Client: The target is an anaerobic benzoate catabolism transcriptional regulator from Microbacteriaceae, and the binder is an antibody Fv.

Target sequence: MAKNQKTIPYEDFMRDIRQSWSEDDWNIYNAISADFQKEMNDRAELGAALQSARKAQSLTQPTLSKLADVQQAEISRIERGVGNPTATTLFRLTHALGLKLAFIPDKESERTQL

Starting design: VH: QVQLQESGPGLVKPSETLSLTCTVSGFPVNSHALHWVRQAPGKGLEWLGVIFIGGFTEYNTPFTSRLTISVDTSKNQFSLKLSSVTAADTAVYYCARAANLPFDHWGQGTLVTVSS VL: EIVLTQSPDFQSVTPKEKVTITCRASQSVDDDLHWYQQKPDQSPKLLIKHASTLESGIPSRFSGSGSGTDFTLTINSLEAEDAATYYCQQFYDYPLTFGQGTKLEIK

Modelled complex:
Amino acid sequence: MAKNQKTIPYEDFMRDIRQSWSEDDWNIYNAISADFQKEMNDRAELGAALQSARKAQSLTQPTLSKLADVQQAEISRIERGVGNPTATTLFRLTHALGLKLAFIPDKESERTQL
Amino acid sequence: QVQLQESGPGLVKPSETLSLTCTVSGFPVNSHALHWVRQAPGKGLEWLGVIFIGGFTEYNTPFTSRLTISVDTSKNQFSLKLSSVTAADTAVYYCARAANLPFDHWGQGTLVTVSS
Amino acid sequence: EIVLTQSPDFQSVTPKEKVTITCRASQSVDDDLHWYQQKPDQSPKLLIKHASTLESGIPSRFSGSGSGTDFTLTINSLEAEDAATYYCQQFYDYPLTFGQGTKLEIK
């Protein structure tokens, strides 16, 4: 007997699975997608802030790399919004820039409604 | 109003130290990176060095052994010292302020002649 | 060290004409390339920052373009007051470097 189809294109497979999703399944999927977009926006905001602070002091990426003891490639990835720096990396960068990290209230935070 | 103004002797003898001061007004001297640039007569612009807000310096490669840039916050000034000068160091010397990288304000420039 | 090569070294131009000056970097400088104007016996003046952003107070006939290694300064309708020497300058890495300059004169 010839083998039946062993592989299904990813989109066909996912379409069949999604047709069986409950309202709760769709709510979870949408929440995950929204969280991913927010994470990308947060990284872009961090990157823009780092670049602005660096340029305000006339620092190039290689010079900041030397002052902060952070690889230039990591600085580049952070500034482009594709990096995921550790807290240690952020402390090194802010110290080299004469800045400090702070927690700032988010004006759209639902936590202020509790 | 942001202003920078160079001052110092216009004539320096060979082998001696060229010493210039830049007096800044309209901003604190320690609030921006501050640079020295020179231009030999009829020639292009040559970057000499920078002092950063934290006091760290970078010098152009030919000058690393002869150049010192320093800041005096009490006088709102920063200074250049270039040792062991020759006729090749004859130039107009500019101080410049960097803001978000490019030089947004320049001093008027001062000619320094190295001659016997 | 990043070398900037301007072209042409010198250009004599009729008023109202379009002028194009190029700056070529020996390696990528992203958009950290700036343009200055220097008139005789004057300090340089910032024209264009970050390749294409016009500095405040500079006439709109000036524009800049490019990224990476190839950059262009354009003057879209030359005026007599634009006779000067123009320099590109990279701020991508220390040591900072300038192009050799392009002198514009009016015919």

How does this design sit on the target?

Consultant: Every structure I describe, and every gain, loss or lack of change, is a computed estimate rather than a measurement. Numbering runs sequentially along each chain.

The antibody covers a short target loop, S58 to T60, and its flanking helices. VH F52 lies against target S58, L59 and T63, and VH L101 against K55 and S58. VL F91 and Y94 also meet the loop. On either side are salt bridges, from VL D32 to target K55 and from VH E58 to target K66. This design is our first baseline.

Client: What comes of L to E at VH position 101, together with Y to E at VL position 92?

Consultant: Predicted binding is essentially unchanged, so the baseline stays. In CDR-H3, E101 gains a salt bridge to target K55 but loses leucine's packing on S58. VL position 92 only grazes the target either way. The new charge pair may simply offset the lost packing.

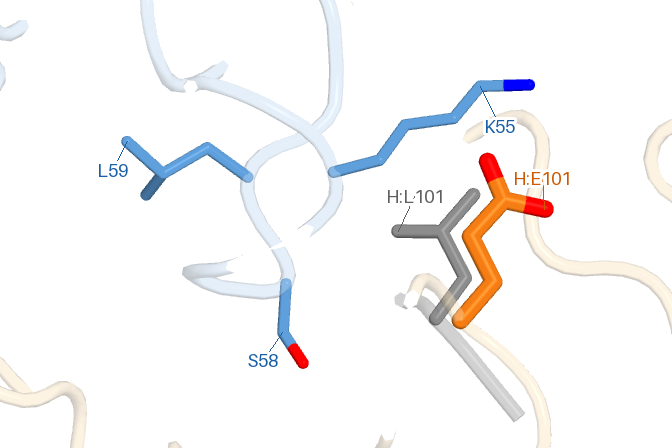
L to E at VH position 101, with the old side chain in gray, the new in orange, and target K55, S58 and L59 in blue. Throughout, dashed lines are the polar contacts of just the one model drawn; the text counts only contacts that most of the models share.

Client: And I to A at VH position 53, with D to K at VL position 32?

Consultant: This variant is predicted to bind far more weakly, and it cannot be placed reliably. VH I53 rests on target Q57, where alanine would offer less surface. Lysine at VL position 32 would turn the salt bridge with target K55 into a meeting of like charges. Either substitution could be responsible.

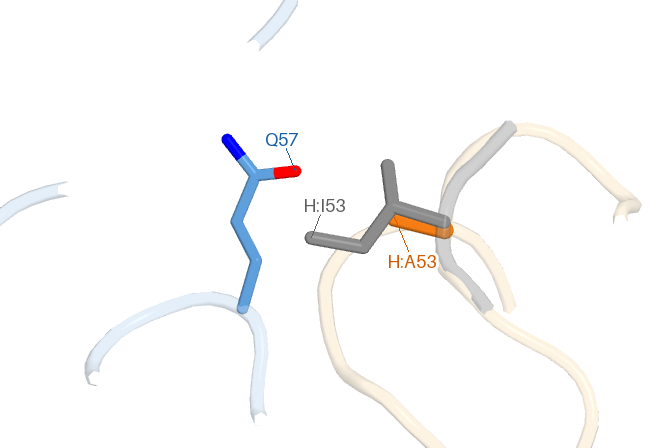
I to A at VH position 53, overlaid on the baseline pose beside target Q57.

Client: What about F to S at VL position 91?

Consultant: Predicted binding holds about level, and phenylalanine stays. Its ring, in CDR-L3, covers target S58 and T60, whereas serine only brushes T60. VL D93 also loses its packing on target P62. These contacts appear dispensable here.

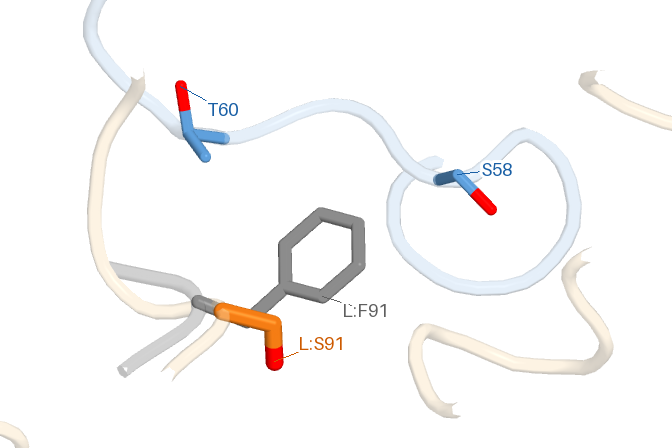
F to S at VL position 91, with target S58 and T60.

Client: How does Y to W at VL position 94 fare?

Consultant: Predicted binding is sharply reduced. This CDR-L3 tyrosine hydrogen-bonds to the backbone of target S58 and leans on T60. The variant has no dependable pose, but tryptophan lacks the hydroxyl and may be too bulky.

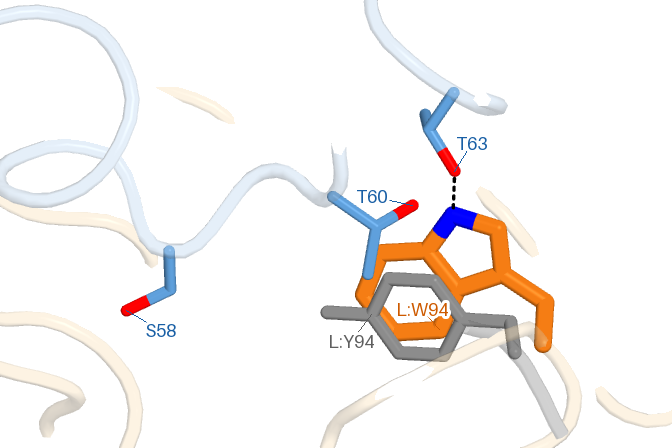
Y to W at VL position 94, with target S58, T60 and T63.

Client: And F to I at VH position 52?

Consultant: That design is predicted to bind more weakly, and its placement is uncertain. Branched isoleucine may fit poorly where the flat CDR-H2 ring meets target S58, L59 and T63.

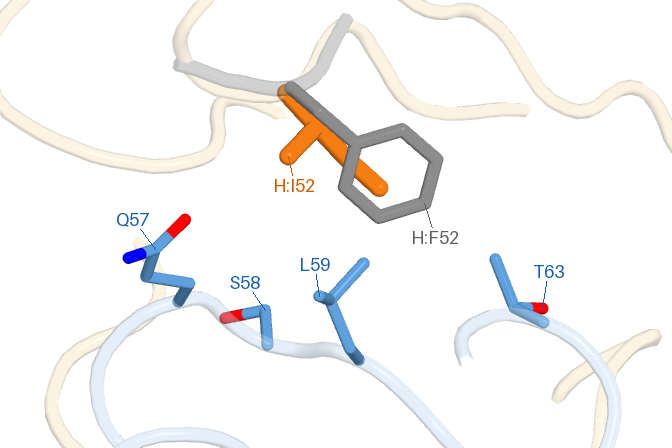
F to I at VH position 52, with target Q57, S58, L59 and T63.

Client: Suppose it is F to Y at VH position 52, plus D to K at VL position 31?

Consultant: Predicted binding falls steeply, leaving no trustworthy structure. Tyrosine's hydroxyl may be hard to accommodate against the target loop. VL D31 sits at the edge of target K55, where a lysine could be repelled. The trial cannot separate the two effects.

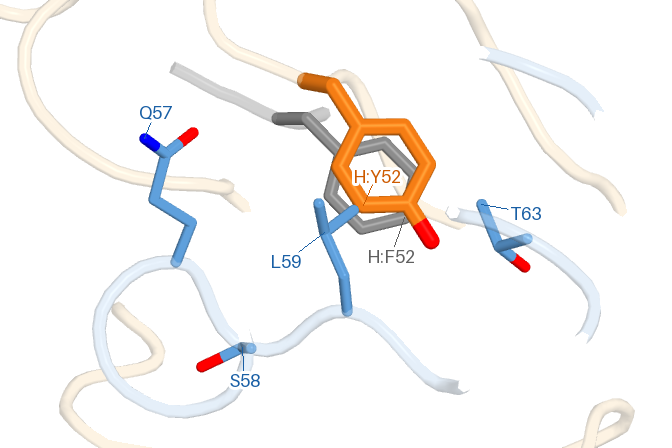
F to Y at VH position 52, with target Q57, S58, L59 and T63.

Client: What do F to N at position 56 and L to M at position 101, both in VH, do?

Consultant: Predicted binding is improved, and both enter the baseline. In CDR-H2, N56 gives up most of phenylalanine's contact with target L67. M101 keeps the packing on target K55 and S58 and adds a backbone-to-backbone hydrogen bond with K55. Flexible methionine may let CDR-H3 settle better, though the gain belongs to the pair.

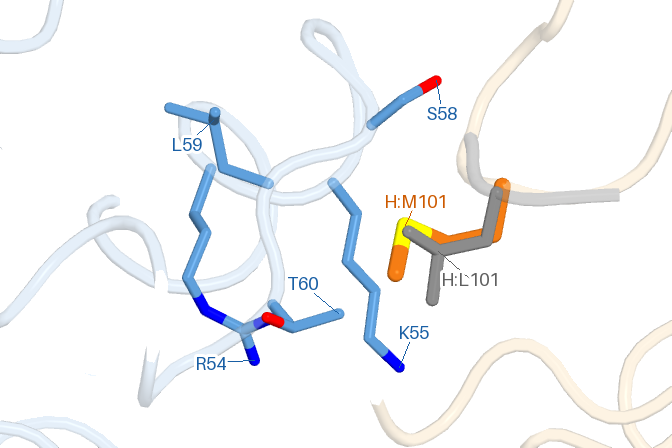
L to M at VH position 101, with target R54, K55 and S58 to T60.

Client: How about I to Q at VH position 53?

Consultant: There is little change in predicted binding, so isoleucine remains. Glutamine keeps the contact with target Q57 and adds a hydrogen bond to the backbone of A56. That bond may only repay the cost of taking the amide out of water.

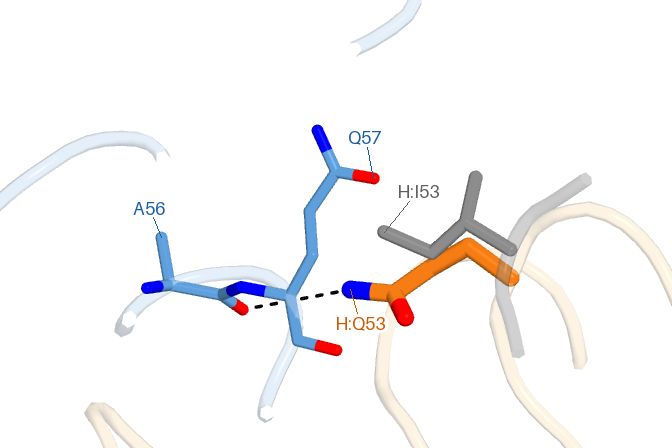
I to Q at VH position 53, with target A56 and Q57.

Client: And M to Y at VH position 101, with D to N at VL position 93?

Consultant: The pair reduces predicted binding, and the new contacts are unclear. A rigid ring may not fit where methionine meets target K55 and S58. VL D93 only skims target T60 and P62, but losing its charge could also matter.

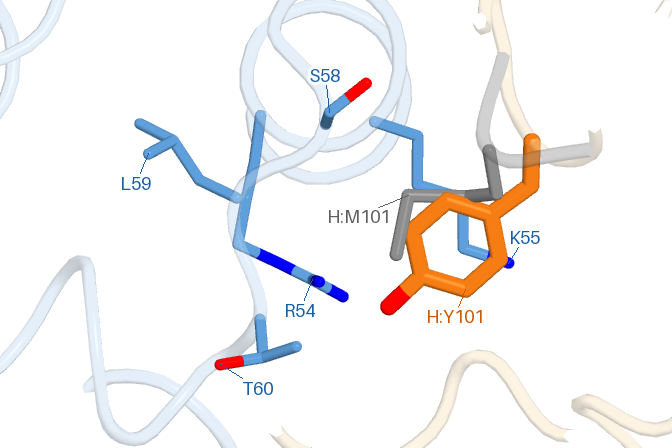
M to Y at VH position 101, with target R54, K55 and S58 to T60.

Client: What happens with D to W at VL position 32?

Consultant: The variant is predicted to bind much more weakly, with no reliable pose. Tryptophan cannot replace this CDR-L1 salt bridge to target K55, so lost charge, added bulk or both are likely causes.

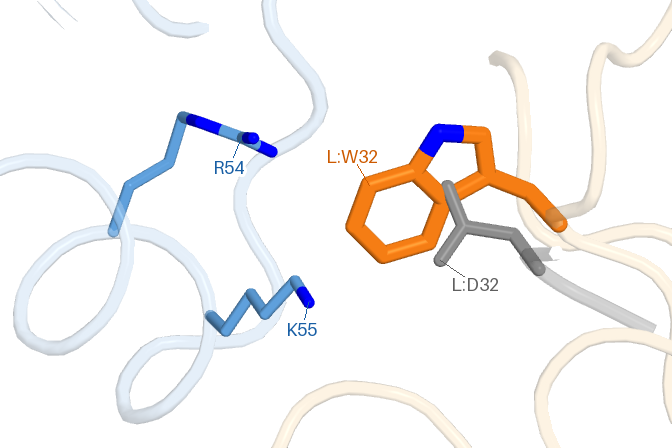
D to W at VL position 32, with target R54 and K55.

Client: And A to N at VH position 33?

Consultant: Predicted binding is greatly reduced. This CDR-H1 alanine hardly reaches target Q57 and S58, and the variant cannot be positioned with confidence, so contacts alone don't explain the loss. There may be room only for a small side chain.

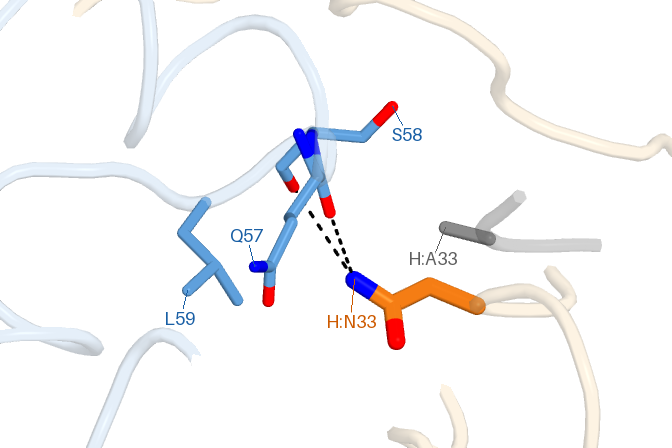
A to N at VH position 33, with target Q57, S58 and L59.

Client: What about Y to D at VL position 94?

Consultant: This design is predicted to bind more tightly and becomes the baseline. Aspartate trades tyrosine's bond to the target S58 backbone for hydrogen bonds with T60 and T63. A short carboxylate plausibly suits these threonines better than a large ring. Elsewhere, VH M101 gains a backbone hydrogen bond to target S58 and packing on L59, while VL D31 forms a salt bridge with target K55.

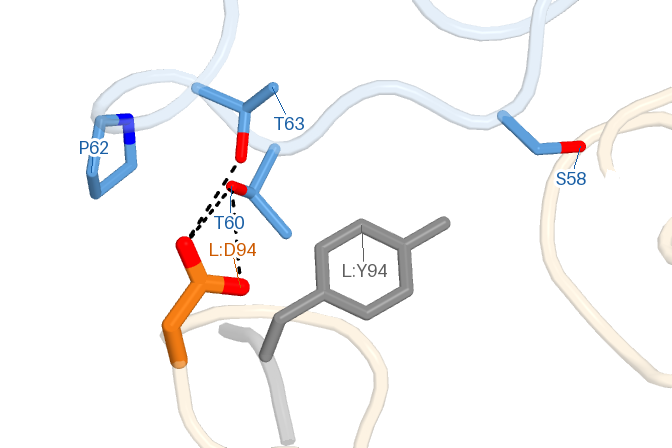
Y to D at VL position 94, with target S58, T60, P62 and T63.

Client: How does F to T at VH position 52 turn out?

Consultant: Predicted binding is greatly improved, and threonine is carried forward. It keeps the contact with target L59 but releases T63. VH E58 now packs against target T63 and K66, and VL D94 against P62. Removing the ring may let these neighbours close in. Isoleucine is also smaller than phenylalanine yet fares worse, so threonine's polarity, its still smaller size or the presence of VL D94 may be what counts.

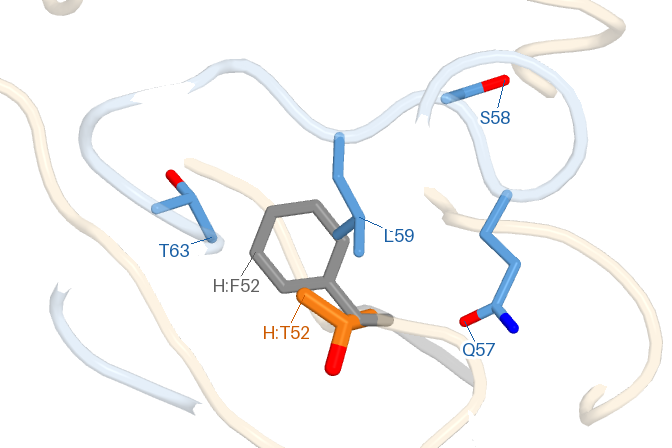
F to T at VH position 52, with target Q57, S58, L59 and T63.

Client: And D to R at VL position 94?

Consultant: Much weaker binding is predicted, with no clear placement. Arginine is long and positive, and probably cannot reproduce aspartate's hydrogen bonds to target T60 and T63 or its fit against P62.

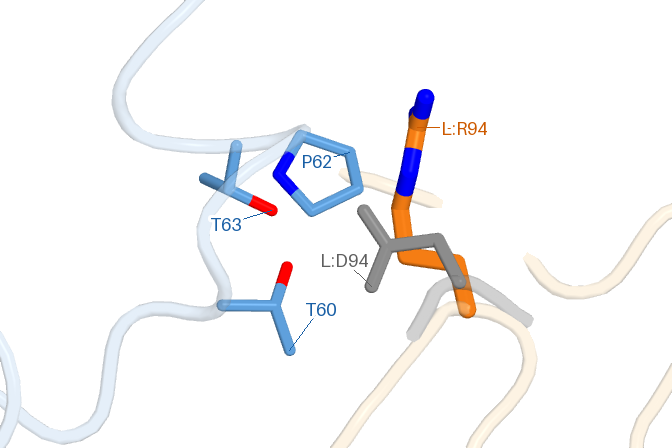
D to R at VL position 94, with target T60, P62 and T63.

Client: What does N to F at VH position 56 do?

Consultant: Predicted binding is about the same, so asparagine stays. The restored ring extends the contact from target L67 to T63 and K66, but VH E58 loses its packing on T63. This suggests that methionine drives the earlier paired gain, although the surrounding residues now differ.

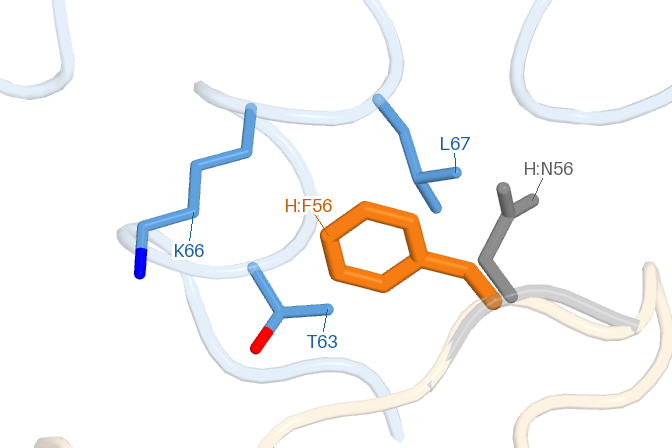
N to F at VH position 56, with target T63, K66 and L67.

Client: And M to I at VH position 101?

Consultant: It strongly reduces predicted binding. Isoleucine retains the packing on target K55 and S58 and the backbone hydrogen bond to S58, but no longer touches L59. Methionine's longer, unbranched reach seems important, though that contact may not explain so large a drop.

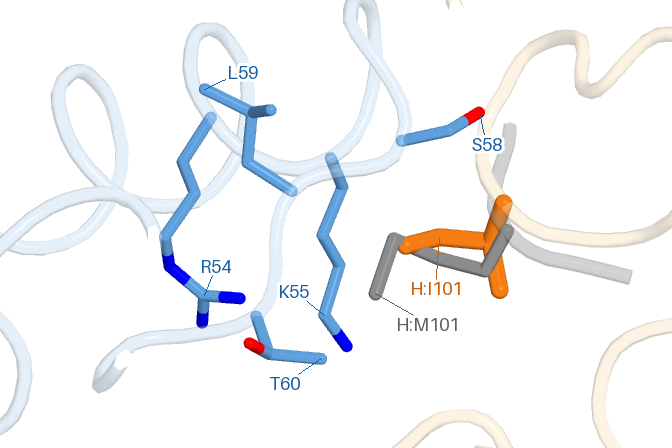
M to I at VH position 101, with target R54, K55 and S58 to T60.

Client: Which design comes out best overall?

Consultant: The one with T52, N56 and M101 in VH and D94 in VL. It is predicted to bind far more tightly than the start, with a confidently modelled interface.

Final design: VH: QVQLQESGPGLVKPSETLSLTCTVSGFPVNSHALHWVRQAPGKGLEWLGVITIGGNTEYNTPFTSRLTISVDTSKNQFSLKLSSVTAADTAVYYCARAANMPFDHWGQGTLVTVSS VL: EIVLTQSPDFQSVTPKEKVTITCRASQSVDDDLHWYQQKPDQSPKLLIKHASTLESGIPSRFSGSGSGTDFTLTINSLEAEDAATYYCQQFYDDPLTFGQGTKLEIK

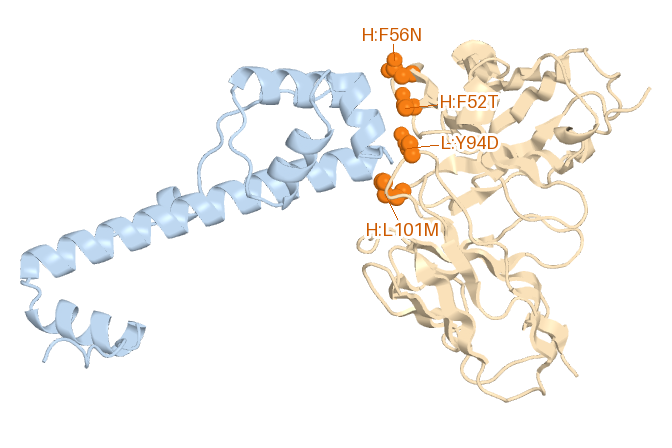
The whole final complex, with the target in pale blue, the binder in pale orange and side chains that differ from the start as orange spheres.

Client: So what does this target want from a binder?

Consultant: The predictions favor a close fit around its loop: flexible methionine at VH position 101 and small, polar threonine at VH position 52, both reaching target L59, plus aspartate at VL position 94 for target T60 and T63. They also favor acidic partners for the flanking lysines, with VL D31 and D32 facing target K55 and VH E58 facing K66.

VH positions 53 and 56 and VL position 91 tolerate some variation, and extra contacts alone need not improve predicted binding. The predictions argue against tryptophan or arginine at VL position 94, isoleucine at VH positions 52 and 101, asparagine in place of the small VH A33, and giving up the acid at VL position 32.